Scientist: This site on a DUF982 domain-containing protein, from the Rhizobium/Agrobacterium group, mixes oily helical side chains with acidic ones. How does a nanobody cover the former without stranding the latter away from water?

The target sequence is MYPDLPVFIKPLEVEIDGIDQYRHAETAQDLAAMLLGGKWPKSAGGKFHTALWRSMEAIEWYVDADTARAAFVEAAHEVGMHVLPDDMAEIKKAS

The starting nanobody, numbered sequentially rather than by an antibody scheme, is QVQLVESGGGLVQAGGSLRLSCAASGSISSFLSMGWYRQAPGKQRELVATINFLDRIKYADSVKGRFTISRDNAKNTVYLQMNSLKPEDTAVYYCRHLSIYGGKLDYYWGQGTQVTVSS

Folding the sequences together gives this model.
Amino acid sequence: MYPDLPVFIKPLEVEIDGIDQYRHAETAQDLAAMLLGGKWPKSAGGKFHTALWRSMEAIEWYVDADTARAAFVEAAHEVGMHVLPDDMAEIKKAS
Amino acid sequence: QVQLVESGGGLVQAGGSLRLSCAASGSISSFLSMGWYRQAPGKQRELVATINFLDRIKYADSVKGRFTISRDNAKNTVYLQMNSLKPEDTAVYYCRHLSIYGGKLDYYWGQGTQVTVSS
Repeated sequence: MYPDLPVFIKPLEVEIDGIDQYRHAETAQDLAAMLLGGKWPKSAGGKFHTALWRSMEAIEWYVDADTARAAFVEAAHEVGMHVLPDDMAEIKKAS
Repeated sequence: QVQLVESGGGLVQAGGSLRLSCAASGSISSFLSMGWYRQAPGKQRELVATINFLDRIKYADSVKGRFTISRDNAKNTVYLQMNSLKPEDTAVYYCRHLSIYGGKLDYYWGQGTQVTVSS
């Protein structure tokens, strides 16, 4: 049985491990693992579901990695997590 | 923790139909997706059809309009109705179950069922 191949995204760092504590992701598999992991807030909403199924479609069909990444960033923002480099301008402005 | 049993494969003439079944059993915690893959001799395994926990369905272009995936949640079973079969559909068909266990993605594969389409 062949394992699933990695589906690469434009890399990101997400503030999931605490304030200013970032975790690296470079594949759609990494995104799905973070969404399904114990660290994702229980207050997650509709953006969470979109990010999860977009990531799963990317993993299964090996397409639309950019769409999965975008949905993940929206899910992170929904629960108050910053994403790098996407939020760099906002973070600089607030510091 | 999840076992998958495929059935319904066999030998069929071109233009014919087959219905594959994949029954999931064991410690089924959280269903995320089930799908059908196929592998012809000397070729890489390819995704044929998927159905996820939101009932979103996707097909490979090569089978769209001929194959239909569906599921029966009461029986933890997924089906692939294959119509208008062609010799190029000849392959071993594998069911794949994707779920969450212990906060991680778990991939489960069936043993495969042979589909042979004669001209």

Colleague: We can judge only from predictions, since the structures and the binding outcomes drawn from them are computed, not measured.

Scientist: Is the nanobody predicted to bind worse with alanine in place of Leu32?

Colleague: Yes, worse. This CDR1 leucine rests against the target's Met56, and the variant has no dependable pose. Alanine is probably too short to cover that methionine.

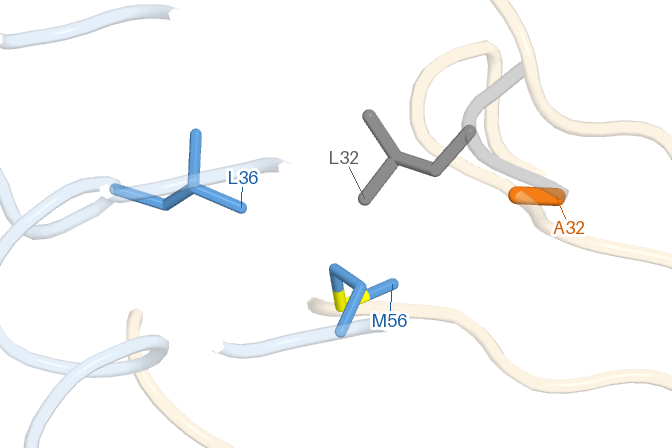
Alanine in place of Leu32 near target Leu36 and Met56, with the old side chain gray, the new orange and target residues blue. Each close-up shows one of several predicted models, with close polar atoms joined by dashes; some don't hold up in repeat predictions, and the text doesn't count them.

Scientist: Does isoleucine in place of Ser30 leave affinity intact?

Colleague: No, predicted affinity drops, and the binding geometry becomes uncertain. Ser30, in CDR1, has no consistent target contact, so contacts don't explain the loss.

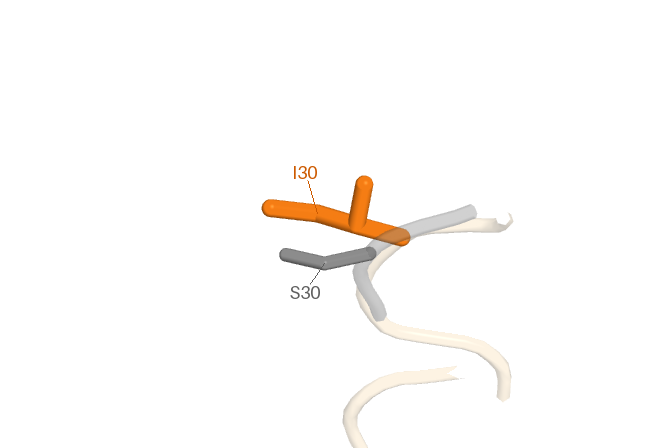
Isoleucine in place of Ser30, overlaid on the earlier pose, with no target residue close enough to draw.

Scientist: Should phenylalanine in place of Lys58 go into affinity maturation?

Colleague: No, it is predicted to undermine binding. The CDR2 lysine lies against the target's Trp61. A ring might seem a natural partner, but no reliable complex emerges, perhaps because a slender, flexible chain fits better.

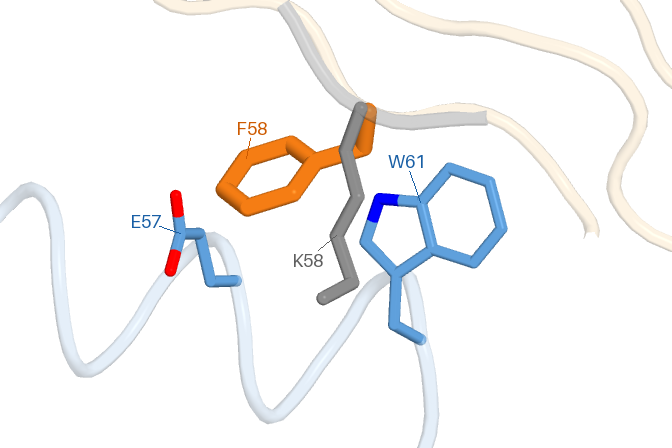
Phenylalanine in place of Lys58, overlaid on the earlier pose near target Glu57 and Trp61.

Scientist: Is binding worse or better with isoleucine in place of Tyr59?

Colleague: Predicted to be worse, with no clear docking position. This CDR2 tyrosine only grazes the target's Trp61, so its role may be supporting the nanobody's own structure.

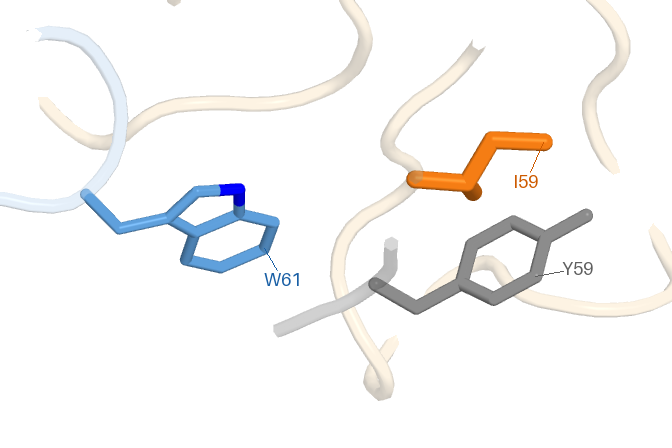
Isoleucine in place of Tyr59, near target Trp61.

Scientist: With lysine in place of Arg96, is binding tightened or loosened?

Colleague: Loosened, by the look of the prediction. Arg96, in CDR3, forms a salt bridge with the target's Glu60, and the variant cannot be placed reliably. Lysine keeps the charge but may lack the necessary reach or geometry.

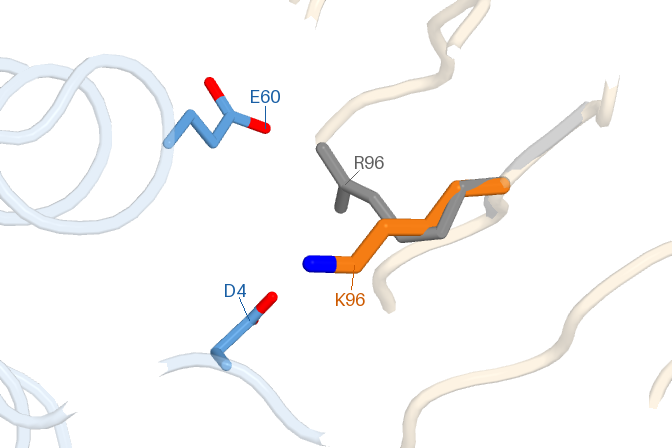
Lysine in place of Arg96, overlaid on the earlier pose near target Asp4 and Glu60.

Scientist: Is threonine in place of Leu32 worse than the current lead?

Colleague: Yes, predicted binding is worse, and the pose is uncertain. Like alanine, threonine is shorter than leucine and presumably cannot reproduce its nonpolar contact with the target's Met56.

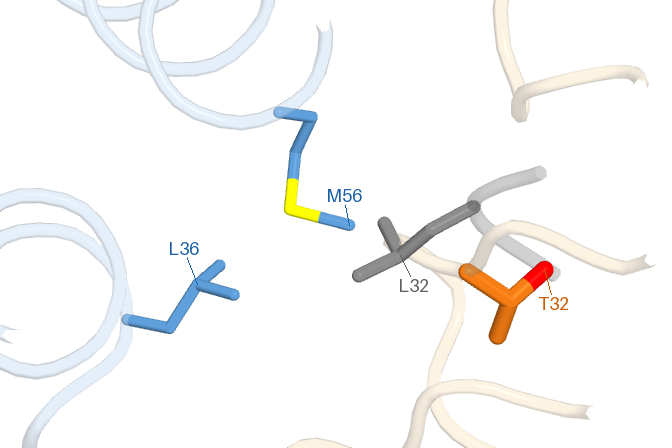
Threonine in place of Leu32, near target Leu36 and Met56.

Scientist: Does affinity hold with methionine in place of Thr50?

Colleague: No, computed affinity falls, with no convincing complex. This CDR2 threonine both touches and hydrogen-bonds to the target's Trp61. Methionine removes the hydroxyl and adds length, and either could hurt.

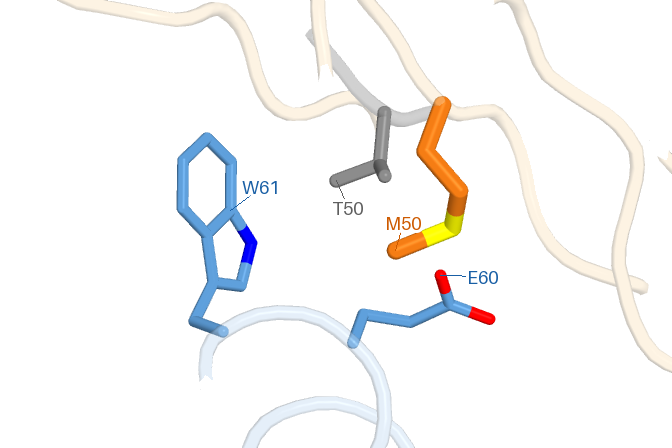
Methionine in place of Thr50, near target Glu60 and Trp61.

Scientist: Is arginine in place of Tyr107 worth taking forward?

Colleague: No, it is expected to weaken binding. The CDR3 tyrosine brushes the target's Asp4, Gln29 and Ile59. Arginine could in principle pair with that aspartate, yet its pose is unreliable, and such light contacts hardly explain why.

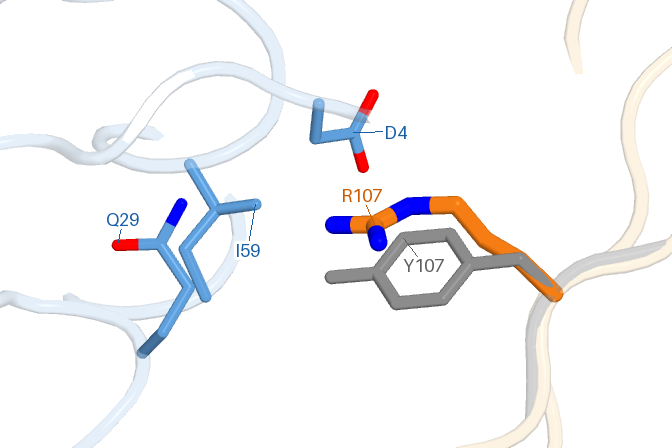
Arginine in place of Tyr107, overlaid on the earlier pose near target Asp4, Gln29 and Ile59.

Scientist: Worse or better with phenylalanine in place of Leu98?

Colleague: Better in the prediction, so this becomes the current lead. The CDR3 leucine only skims the target's Met56 and Glu60, whereas the ring presses against both. That fuller contact may offset the loss of the salt bridge between nanobody Arg96 and target Glu60.

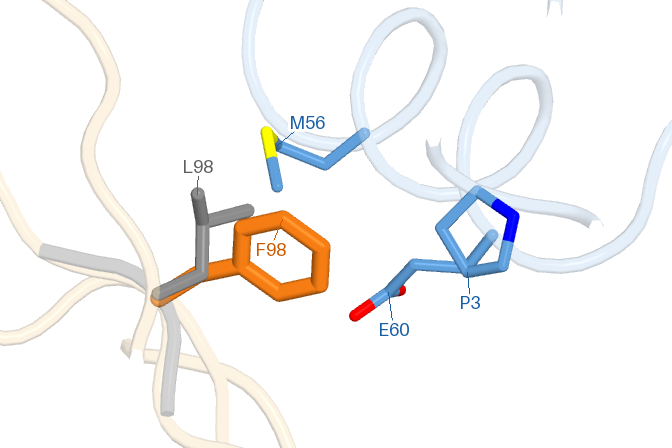
Phenylalanine in place of Leu98, near target Pro3, Met56 and Glu60.

Scientist: Does arginine in place of Lys58 tighten or loosen binding?

Colleague: It loosens predicted binding greatly. Lys58 now lies along the target's Glu57 and Trp61, while arginine yields no trustworthy arrangement. Charge alone is not enough, and both arginine and phenylalanine may be too broad here.

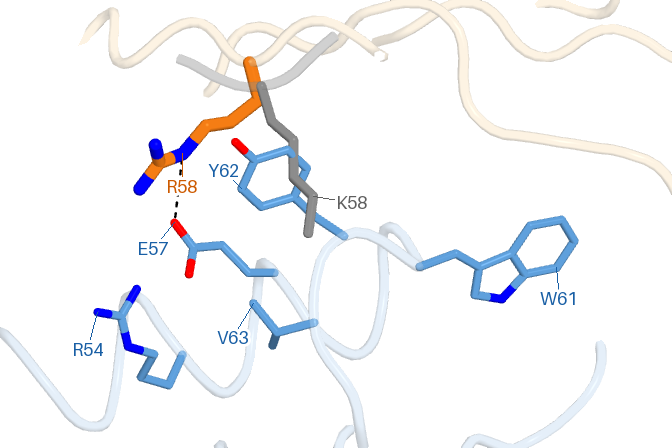
Arginine in place of Lys58, near target Glu57, Trp61 and Tyr62.

Scientist: Does the nanobody bind worse with phenylalanine in place of Tyr107?

Colleague: No, predicted binding is about equivalent, so tyrosine stays. Phenylalanine turns a glancing contact with the target's Asp4 into a closer one. The ring seems to matter more than the hydroxyl in this design.

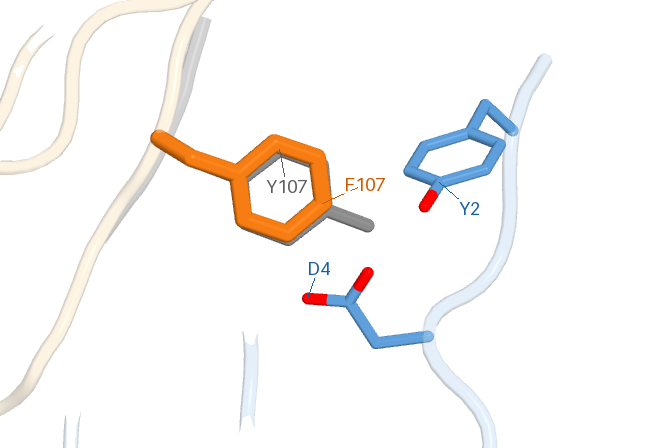
Phenylalanine in place of Tyr107, near target Tyr2 and Asp4.

Scientist: Does isoleucine in place of Phe98 preserve affinity?

Colleague: Predicted affinity actually increases, making this the current lead. Isoleucine gives up the ring's contacts with target Met56 and Glu60 and merely grazes Ile59. Meanwhile, nanobody Ser33 and Thr50 close against Glu60, and Asn52 hydrogen-bonds to it. Nanobody Leu47, Phe53 and Leu105 lose contact with target Glu60, His49 and Met56, respectively. Leucine is the same size yet fares worse, so isoleucine's branching may help the interface resettle.

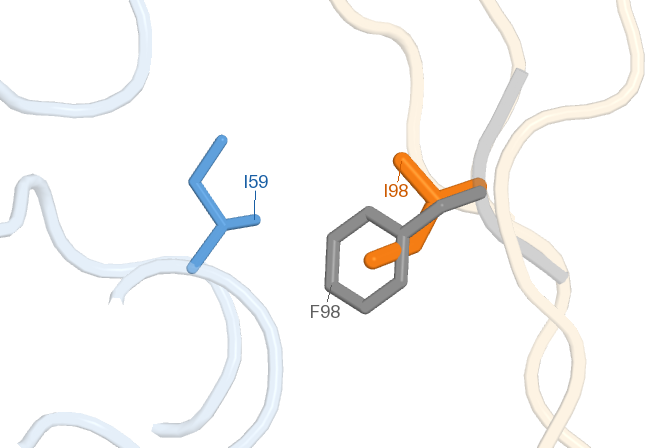
Isoleucine in place of Phe98 near target Ile59, with the old binder overlaid on the new pose.

Scientist: Should isoleucine in place of Asn52 go into maturation?

Colleague: It is optional, as predicted binding is essentially unaffected, and asparagine stays. This CDR2 position trades its hydrogen bond and contact with target Glu60 for packing against Trp53 and Met56. Nanobody Ser33 and Thr50 also stop pressing on Glu60, while Leu47 regains it, and nanobody Phe53 shifts from target Met56 to Phe48 and His49. The gains and losses apparently cancel.

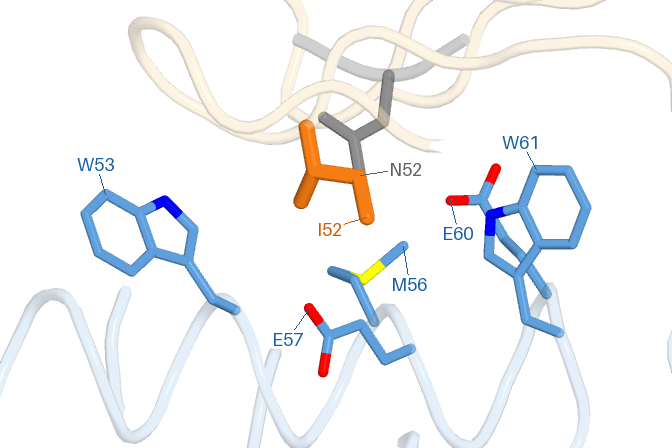
Isoleucine in place of Asn52, near target Trp53, Met56 and Glu60.

Scientist: On the current lead, is binding worse or better with alanine in place of Leu32?

Colleague: Far worse, as modelled. Leucine now spans the target's Leu36 and Met56, whereas alanine holds on to neither. Nanobody Ser33, Asn52 and Phe53 lose contacts too, and new ones from its Leu47, Leu54 and Lys58 fail to compensate. Leu32 appears to anchor the surrounding interface.

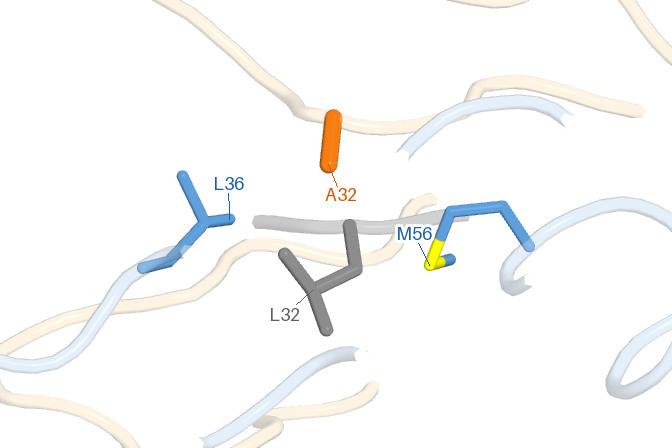
Alanine in place of Leu32, near target Leu36 and Met56.

Scientist: Tighter or looser with histidine in place of Ser33?

Colleague: Much looser in the prediction, with no credible pose. This CDR1 serine sits snugly against the target's Glu60 and hydrogen-bonds to it. Histidine can donate a hydrogen bond too, but its ring probably crowds the space.

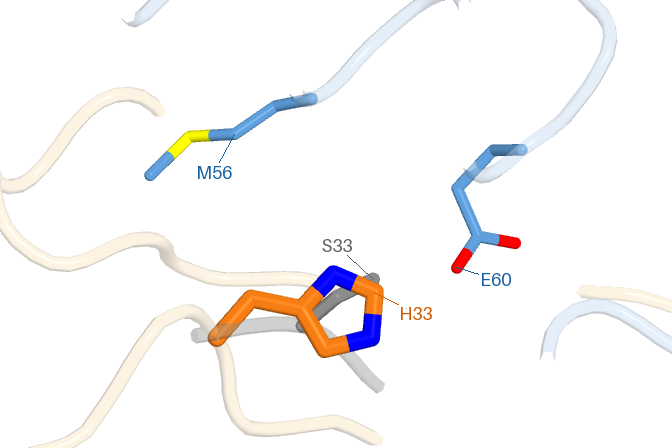
Histidine in place of Ser33, near target Met56 and Glu60.

Scientist: Is binding worse with asparagine in place of Arg56?

Colleague: No, it is predicted to be better, and this becomes the current lead. The CDR2 asparagine retains arginine's contact with target Trp53 and adds a hydrogen bond to Glu57, although nanobody Lys58 loses its salt bridge to that glutamate. A short, neutral donor may be better positioned here than a long, charged one.

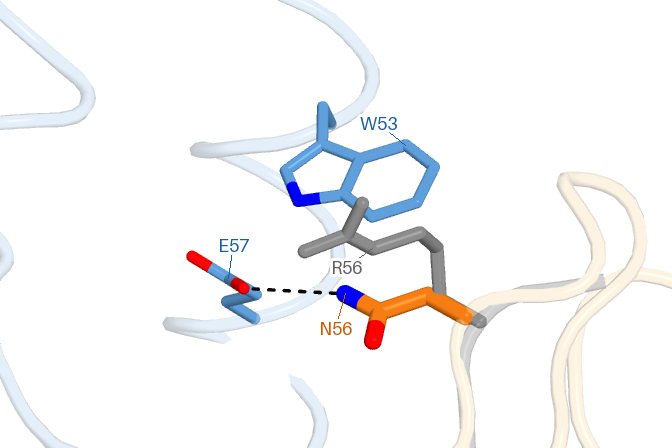
Asparagine in place of Arg56, near target Trp53 and Glu57.

Scientist: Is affinity intact with lysine in place of Tyr107?

Colleague: No, predicted affinity drops sharply, and the complex becomes uncertain. Tyrosine now rests on the target's Pro3 and Asp4 and hydrogen-bonds to Gln29. As with arginine, a flexible positive chain seems a poor substitute for a ring.

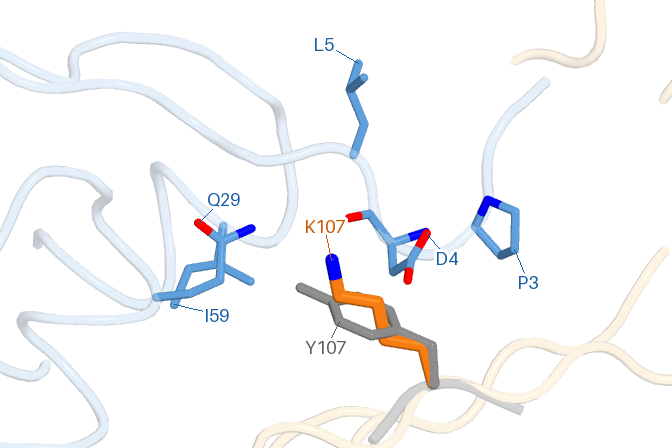
Lysine in place of Tyr107, overlaid on the earlier pose near target Pro3, Asp4 and Gln29.

Scientist: Which design is best overall?

Colleague: The one with isoleucine in place of Leu98 and asparagine in place of Arg56. It has a confidently modelled interface and is predicted to bind far better than the start.

Its sequence is QVQLVESGGGLVQAGGSLRLSCAASGSISSFLSMGWYRQAPGKQRELVATINFLDNIKYADSVKGRFTISRDNAKNTVYLQMNSLKPEDTAVYYCRHISIYGGKLDYYWGQGTQVTVSS

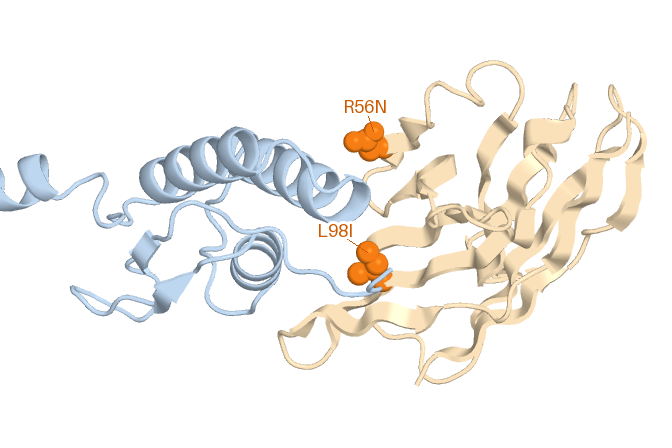
The final complex, with the target pale blue, the binder pale orange and side chains differing from the start as orange spheres.

Scientist: So what does this target want from a binder?

Colleague: The predictions favor nonpolar cover for its helices. Nanobody Leu32, Phe53 and Ile100 meet target Leu36, while Leu54 meets target Leu52 and Trp53, though only position 32 among these is varied. The target's Glu60 suits small polar partners, the nanobody's Ser33, Thr50 and Asn52, although isoleucine is tolerated at 52. Target Glu57 suits the nanobody's Asn56, and target Trp61 suits its Thr50 and Lys58.

In CDR3, the predictions favor isoleucine at 98 and an aromatic ring at 107, facing the target's N-terminal loop. They argue against shrinking Leu32, enlarging Ser33 or Thr50, broadening Lys58, or putting a positive charge at 107. Ser30, Tyr59 and Arg96 also look best left alone, each on a single trial. Despite the target's acidic residues, shape and hydrogen-bond placement appear to count for more than positive charge.